# Mutating a nanobody against a VaFE repeat protein

The surface this nanobody covered was a patch of beta strands with exposed hydrophobic side chains, bordered by a loop rich in charged residues. It belonged to a VaFE repeat-containing surface-anchored protein from Actinomycetes. All structures and outcomes here were computed predictions, plausible but untested by experiment.

The target, possibly a single domain of the protein: MTSKKVEPKNPVIKTKASLDGDQVKAGAKVVDTVSYEDLIPGKEYTLSAQLINKADESVVGEGSAKFTPEQASGSTKVEIVVNDSVKGVVESAVAFETLTSAVVDKDGNEVSEETKIA

The starting nanobody: QVQLVESGGGSAQPGGSLRLSCAVSGSLSNLFRLGWFRQAPGKQRELVARIFTPDDFINYADSVKGRFTISRDNGWNTVYLQSNSLKPEDSAVYYCNVRDFLGTPSDYEDYWGQGTQVTVSS

The predicted pose of the binder on its target:
């Protein structure tokens, strides 16, 4: 009988983060699709996103989503809300995403506090 | 201990070309974008070109559009500036810059190289 060896995890997230200016105005809701790899199925993760104006690199919106993947790889969505303070239309923006978990670290070990995954 | 080392500067004739390189080393948290800035004597430092890591989007200053091209290697360890059709007004110290997010975009660090001189004869 061979012992089960826990392989190191190398979680990554990727996004198609570009947004047209017509989509980015005060109060708009923008849905970003984020693909992931090498997550632990059945464990809860939090995806946080901030929308950044490329012209001045200011944060113009934010969103977060919790999800529990059924498979190690897949995709999920996060809704980003553009700040009410934004004037006019942001012509070009990009979403910056981070992934955390309050239950596991990147290697699948149990944790007791929010831990950066990717 | 992030280091940026520019190379490829020097002298050129009007209409000539130079290729600038910037080697990025050290540990970055969340590299957001890389760029080239320049500063001529008596002037403020200005953006020349930058590329955003999430989507490879590129900004150029109006003064260099169509003449300069920014590019990078696959690992974001090197950023290049191909500077064609050089003019005397392109003479400046060119600086490589990276913006690294230290958690959130409002908590960031800018790293600068020491600069490389570009001189276009008049």
């Amino acid at each position: 009988m061979t012992s089960k060896k826990v392989e190191p995890k190398n979680p990554v997230i990727k996004t198609k983060a570009s947004l047209d200016g017509d989509q980015v105005k005060a109060g708009a809701k923008v849905v970003d699709t984020v693909s992931y790899e090498d997550l632990i199925p059945g464990k809860e993760y939090t995806l946080s996103a901030q929308l950044i104006n490329k012209a001045d690199e200011s944060v113009v919106g934010e969103g977060s989503a919790k999800f529990t993947p059924e498979q190690a790889s897949g995709s999920t969505k996060v809704e980003i809300v553009v700040n009410d303070s934004v004037k006019g239309v942001v012509e070009s923006a990009v979403a910056f995403e981070t992934l955390t978990s309050a239950v596991v670290d990147k290697d699948g070990n149990e944790v007791s506090e929010e831990t950066k995954i990717a | 201990q992030v280091q940026l080392v520019e190379s490829g500067g020097g002298s050129a004739q009007p209409g000539g070309s130079l290729r600038l390189s910037c080697a990025v080393s050290g540990s970055l948290s969340n590299l957001f974008r890389l760029g080239w800035f320049r500063q001529a004597p008596g002037k403020q430092r200005e953006l020349v070109a930058r590329i955003f890591t999430p989507d490879d989007f590129i900004n150029y200053a109006d003064s260099v559009k169509g003449r300069f091209t920014i590019s990078r290697d696959n690992g974001w360890n090197t950023v290049y500036l191909q500077s064609n059709s050089l003019k005397p007004e392109d003479s400046a110290v060119y600086y490589c810059n990276v913006r690294d997010f230290l958690g959130t975009p409002s908590d960031y660090e800018d790293y600068w190289g020491q600069g490389t001189q570009v001189t276009v004869s008049s």

Numbering ran sequentially along each chain, without an antibody scheme. At the start, the binder's CDR1 and CDR3 loops lay against target Ile52 and Phe96, while its Arg33, Arg50 and Arg99 formed salt bridges with target Glu57. Each design was made from the best so far, the incumbent, and compared with it.

1. Phenylalanine in place of Tyr108, in CDR3, was predicted to boost binding. The tyrosine had made no lasting contact, whereas phenylalanine rested against target Ile52. Without its hydroxyl, the ring probably suited this hydrophobic neighbor better. This design became the incumbent.

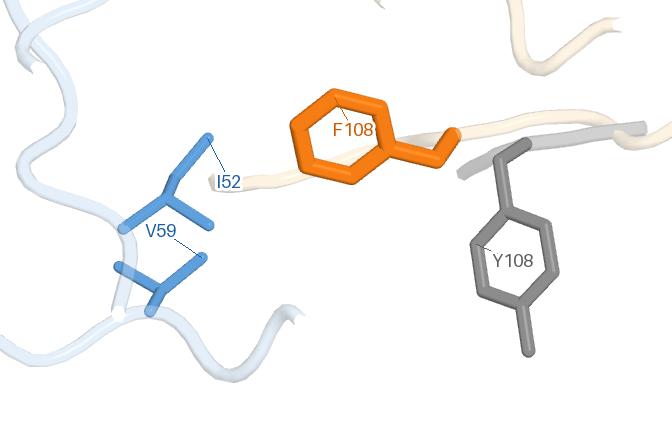
Phenylalanine (orange, the new side chain) in place of Tyr108 (gray, the old), with target Ile52 and Val59 (blue). Each close-up shows one of several predicted models, with close polar atoms joined by dashes; the discussion ignores those that don't recur across predictions.

2. Arginine in place of Pro54 in CDR2, with tyrosine in place of Phe101 in CDR3, was predicted to boost binding greatly. Arginine kept proline's contacts with target Val94 and Phe96, adding hydrogen bonds to target Thr15 and the Ala95 backbone and a salt bridge to target Glu97. Tyrosine stayed against target Gln50 and Phe96, now hydrogen-bonded to the glutamine, and traded target Thr98 for Ile52 and Glu97. Both mutations added polar bonds to existing packing, so either could have helped. Both were carried forward.

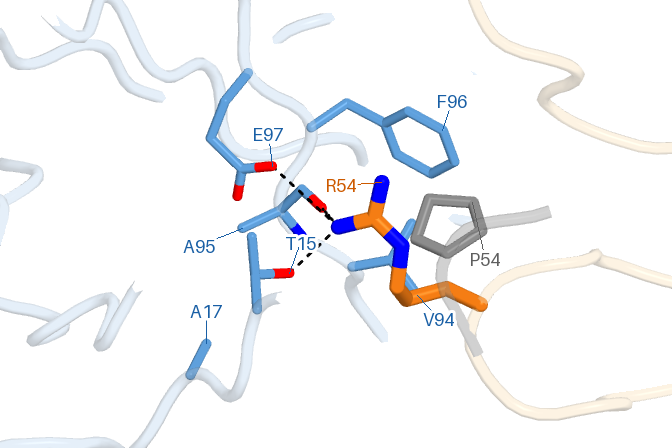
Arginine in place of Pro54, with target Thr15, Val94, Ala95, Phe96 and Glu97.

3. Two reversions, phenylalanine in place of Tyr101 and tyrosine in place of Phe108, were predicted to diminish binding sharply. Position 101 lost its hydrogen bond to target Gln50, and position 108 left target Ile52. The pair suggested that a hydroxyl was useful only where it found a partner.

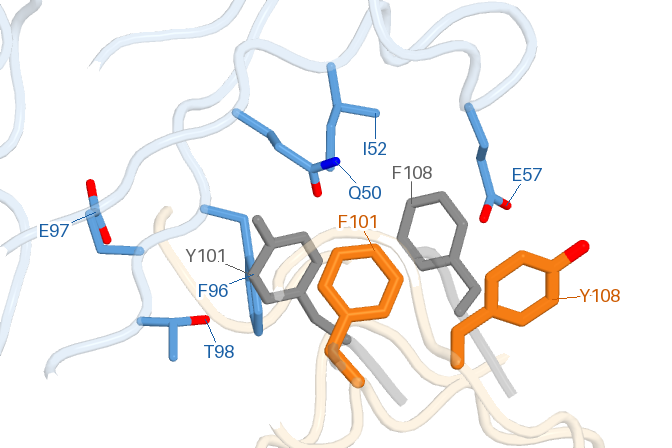
Phenylalanine in place of Tyr101 and tyrosine in place of Phe108, with target Gln50, Ile52 and Phe96.

4. In CDR1, leucine in place of Phe32 was predicted to boost binding. The ring had touched target Ile52, Glu57 and Phe96. Leucine kept only Phe96, while binder Phe108 gained contact with target Val59. A smaller side chain may have let its neighbors settle, though the contacts did not clearly explain the gain. This design took over as incumbent.

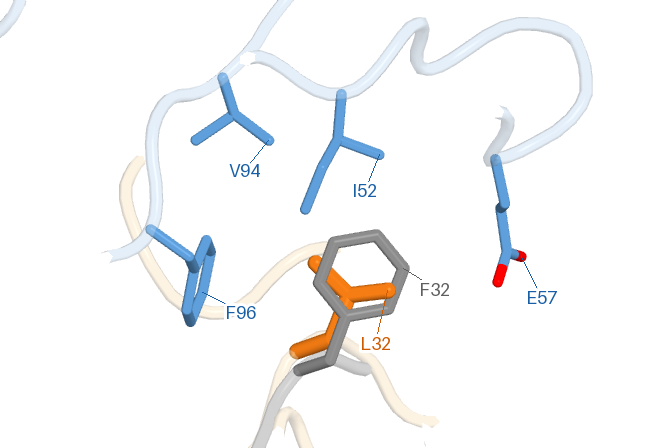
Leucine in place of Phe32, with target Ile52, Glu57 and Phe96.

5. Glutamine in place of Arg50 in CDR2 and histidine in place of Leu102 in CDR3 were together predicted to diminish binding greatly. Arginine had paired with target Glu57 and hydrogen-bonded to the backbone of target Lys54 and Ala55. The shorter, neutral glutamine only grazed the glutamate. Histidine lost leucine's faint contacts with target Thr98 and Lys116. Losing arginine seemed the likelier cause, but neither mutation was tried alone.

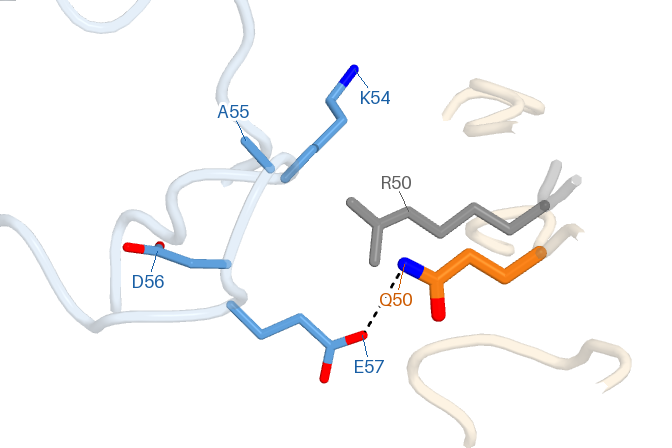
Glutamine in place of Arg50, with target Lys54, Ala55 and Glu57.

6. Combining valine in place of Leu32 with glutamine in place of Leu102 was predicted to diminish binding steeply. Both positions kept their contacts, but binder Tyr101 and Thr104 lost hydrogen bonds to target Gln50, and the tyrosine left target Ile52. The harm therefore appeared indirect, through the seating of CDR3.

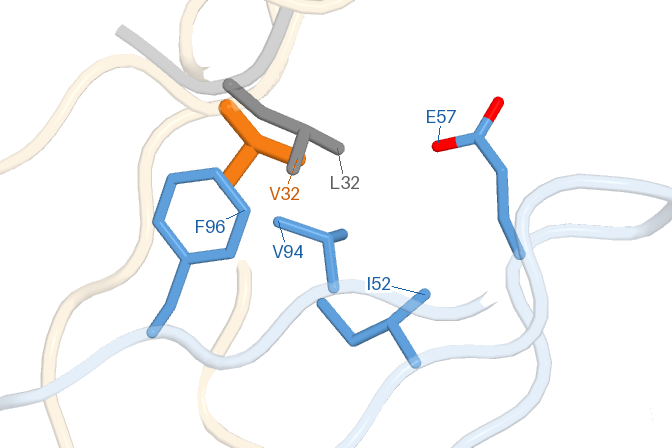
Valine in place of Leu32, with target Ile52, Val94 and Phe96.

7. Isoleucine in place of Leu32, alongside leucine in place of CDR2's Phe52, was predicted to diminish binding greatly. Isoleucine still met target Phe96, and leucine still met target Lys54 and Glu57. However, binder Asn30 left target Phe96 and binder Arg54 lost its bond to target Thr15, hinting that shape mattered even among hydrophobic side chains.

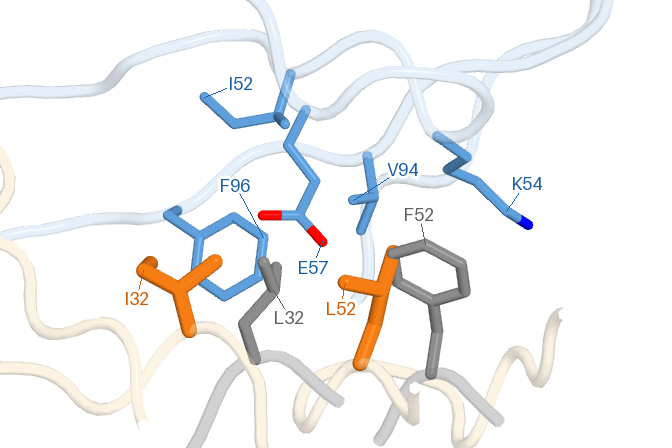
Isoleucine in place of Leu32 and leucine in place of Phe52, with target Lys54, Glu57 and Phe96.

8. Alanine in place of Leu32 came with arginine in place of Thr53 in CDR2, a pairing predicted to diminish binding severely. Neither new residue held a contact, whereas leucine had rested on target Phe96 and threonine had brushed it. The nanobody shifted, and its Tyr101 left target Gln50. Lost packing, the bulky arginine or both may have unseated it.

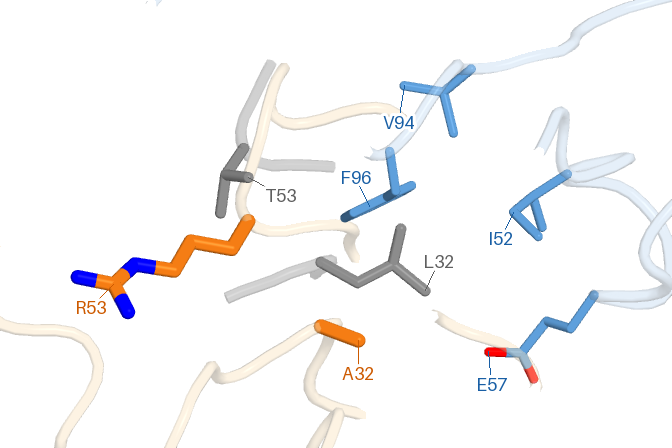
Alanine in place of Leu32 and arginine in place of Thr53, with target Val94 and Phe96.

9. Glutamate in place of Leu31, in CDR1, was predicted to diminish binding greatly. Leucine had only skimmed target Phe96. Glutamate pressed against it, the nanobody moved, and binder Asn30 and Leu32 lost that ring. The new contact probably made a poor trade, setting a charge against a nonpolar surface.

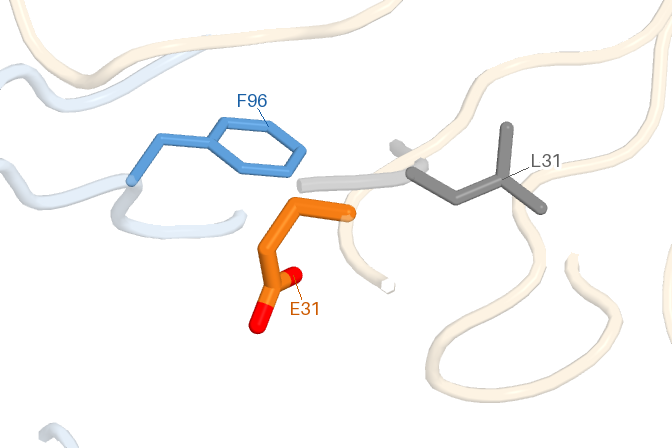
Glutamate in place of Leu31, with target Phe96.

10. Within CDR3, asparagine in place of Tyr101 and glutamate in place of Asp107 were predicted to diminish binding. Asparagine kept the hydrogen bond to target Gln50, but of the ring's broad packing only the contact with target Phe96 survived. Glutamate, though charged like aspartate, lost that residue's bond to target Gln50.

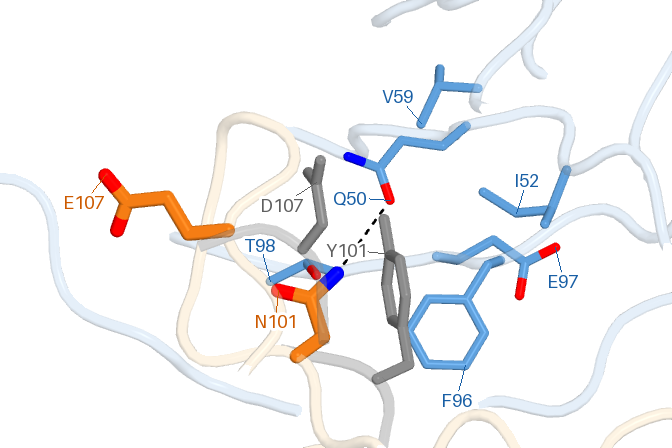
Asparagine in place of Tyr101 and glutamate in place of Asp107, with target Gln50, Ile52 and Phe96.

11. Glycine in place of Arg50, plus leucine in place of Phe52, was predicted to diminish binding. Glycine gave up all of arginine's bonds to the target's charged loop, while leucine stayed against target Lys54 and Glu57. A new hydrogen bond from binder Asn59 to the backbone of target Lys54 may have cushioned the loss.

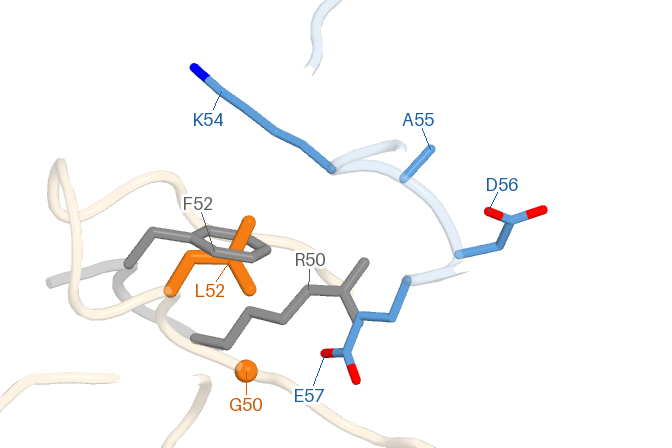
Glycine in place of Arg50 and leucine in place of Phe52, with target Lys54, Ala55 and Glu57.

12. On its own, asparagine in place of Tyr101 was predicted to diminish binding greatly. It touched only target Phe96, giving up Gln50, Ile52 and Glu97, which suggested that this position needed a large ring to span the strands. Why the same mutation cost less in design 10 was uncertain, although there asparagine had kept its hydrogen bond.

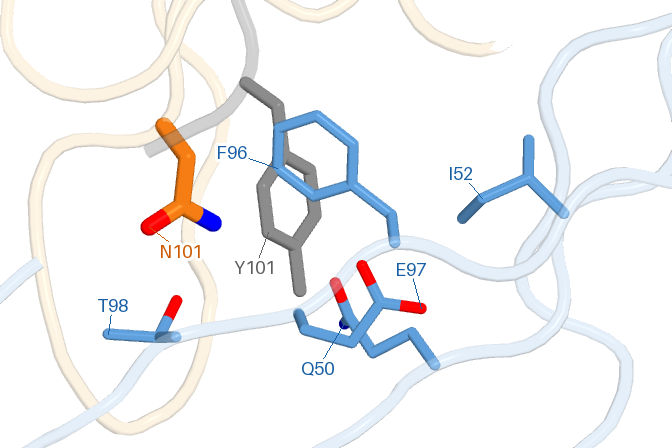
Asparagine in place of Tyr101, with target Gln50, Ile52, Phe96 and Glu97.

13. Leucine in place of Phe57, in CDR2, was predicted to diminish binding. Phenylalanine had lain against target Lys54 and Ser92, but leucine scarcely reached the lysine. With no other contacts changed, lost packing was the simplest explanation.

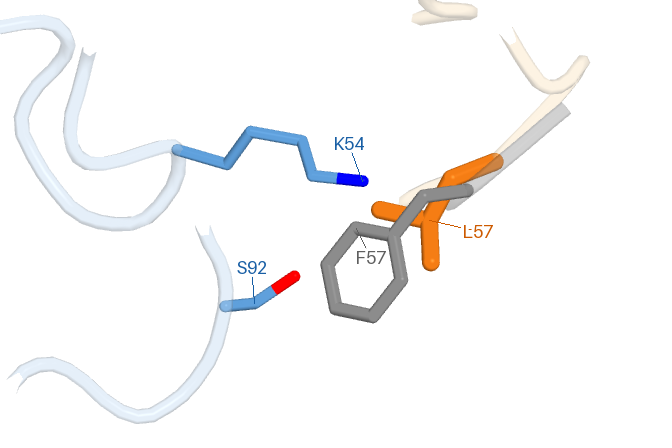
Leucine in place of Phe57, with target Lys54 and Ser92.

14. Putting arginine in place of Phe52 was predicted to diminish binding drastically. The complex could not be modelled reliably, leaving no new contacts to interpret. The ring had rested on target Lys54 and Glu57, where a flexible, charged side chain may have fitted poorly.

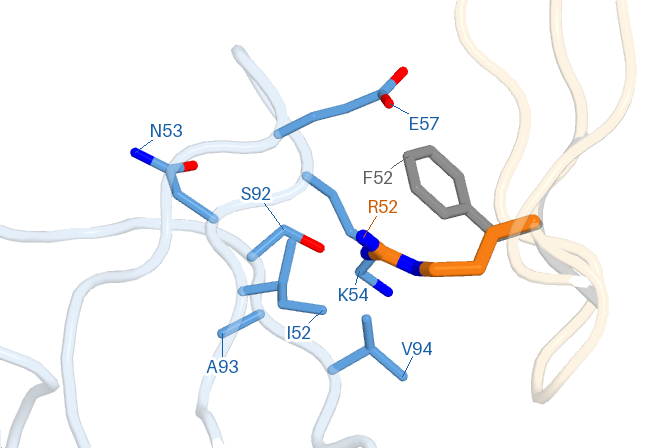
Arginine in place of Phe52, overlaid on the incumbent's pose, with target Lys54, Glu57 and Val94.

15. The opposite charge, glutamate in place of Phe52, was also predicted to diminish binding greatly. Again no dependable structure emerged. Since both charges fared badly, this position probably served to pack against the hydrocarbon stems of target Lys54 and Glu57.

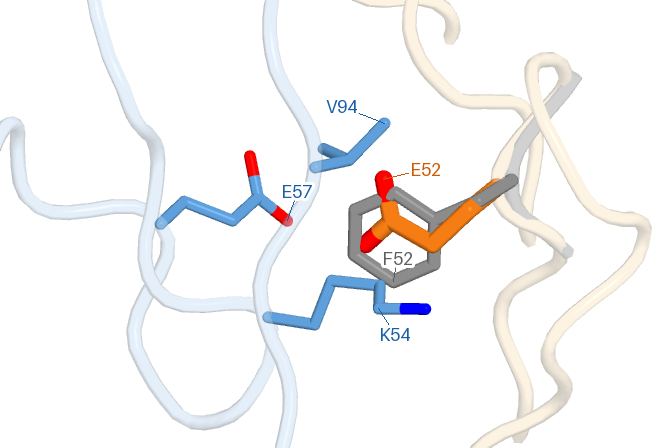
Glutamate in place of Phe52, overlaid on the incumbent's pose, with target Lys54, Glu57 and Val94.

16. Phenylalanine in place of Arg33, in CDR1, was predicted to diminish binding sharply. The ring still touched target Glu57 but could not form arginine's salt bridge, so charge seemed to matter here. Binder Phe52 also lost contact with that glutamate, and CDR3's hydrogen bonds to target Gln50 rearranged.

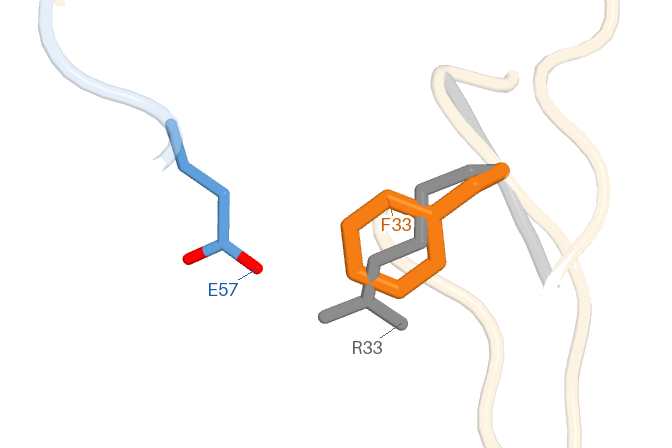
Phenylalanine in place of Arg33, with target Glu57.

17. Restoring phenylalanine in place of both Leu32 and Tyr101 was predicted to diminish binding. Position 32 regained target Ile52 and Glu57, but binder Phe108 left target Val59, mirroring design 4. Position 101 lost target Ile52 and the hydrogen bond to target Gln50. Either reversion could have contributed.

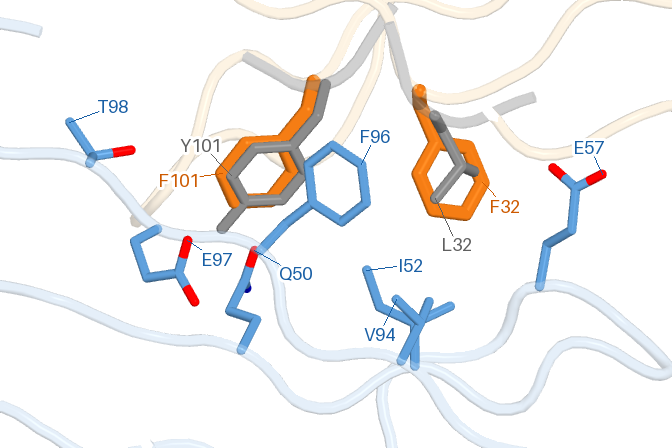
Phenylalanine in place of Leu32 and Tyr101, with target Gln50, Ile52, Glu57 and Phe96.

18. Tryptophan in place of Tyr101 and leucine in place of Thr104, both in CDR3, were predicted to diminish binding. Tryptophan kept a hydrogen bond to target Gln50 but exchanged target Ile52 for Thr98. Leucine lay against target Ser48 and Gln50 without threonine's hydrogen bond to the latter, and binder Asp107 lost its bond too. Added bulk apparently did not repay these losses.

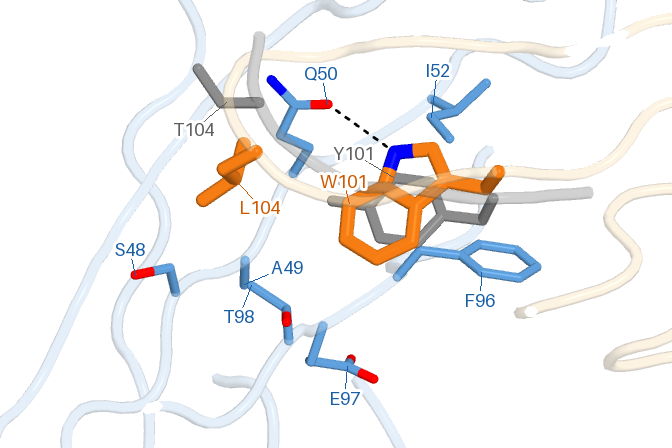
Tryptophan in place of Tyr101 and leucine in place of Thr104, with target Ser48, Gln50, Phe96 and Thr98.

19. Arginine in place of Leu31, with tyrosine in place of Phe108, was predicted to diminish binding greatly. Where leucine had brushed target Phe96, arginine packed closely and hydrogen-bonded to the backbone of target Glu97, but brought its charge near the similarly charged target Lys116. Tyrosine left target Ile52 and Val59, and binder Asn30 and Leu32 lost target Phe96. Both repulsion and lost packing were plausible causes.

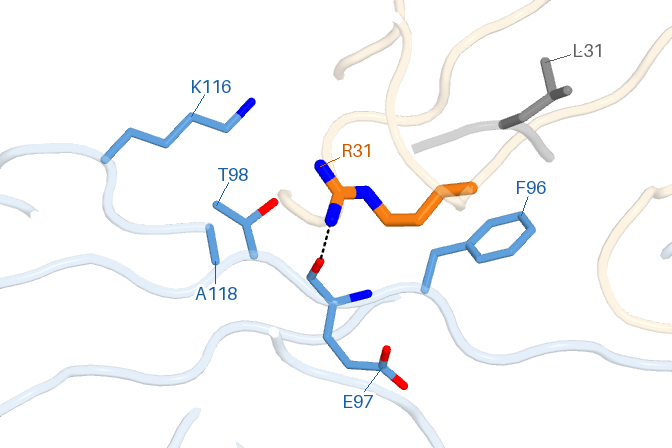
Arginine in place of Leu31, with target Phe96, Glu97 and Lys116.

The best overall was design 4, carrying leucine in place of Phe32, arginine in place of Pro54, tyrosine in place of Phe101 and phenylalanine in place of Tyr108. Together these were predicted to boost binding greatly over the start.

Its sequence: QVQLVESGGGSAQPGGSLRLSCAVSGSLSNLLRLGWFRQAPGKQRELVARIFTRDDFINYADSVKGRFTISRDNGWNTVYLQSNSLKPEDSAVYYCNVRDYLGTPSDFEDYWGQGTQVTVSS

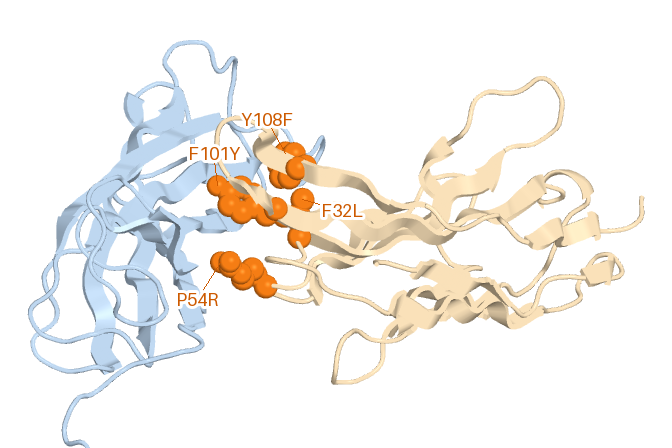
The final complex, with the target pale blue, the binder pale orange and side chains that differ from the start as orange spheres.

On the target's strands, the predictions favored hydrophobic packing edged with polar bonds. Binder Leu32 covered target Phe96, binder Phe108 covered target Ile52 and Val59, and binder Tyr101 joined a broad ring to a hydrogen bond with target Gln50, supported by binder Thr104 and Asp107. The binder's long Arg54 reached target Thr15 and Glu97. At the charged loop, the predictions favored keeping the binder's arginines at 33 and 50 for target Glu57, and its aromatic rings at 52 and 57 against target Lys54.

They argued against a charge at binder position 31 or 52, a small residue at 101, a hydroxyl at 108 and the loss of salt bridges to target Glu57. Smaller or beta-branched residues at binder position 32 also looked unfavorable, though these were only tried alongside other mutations.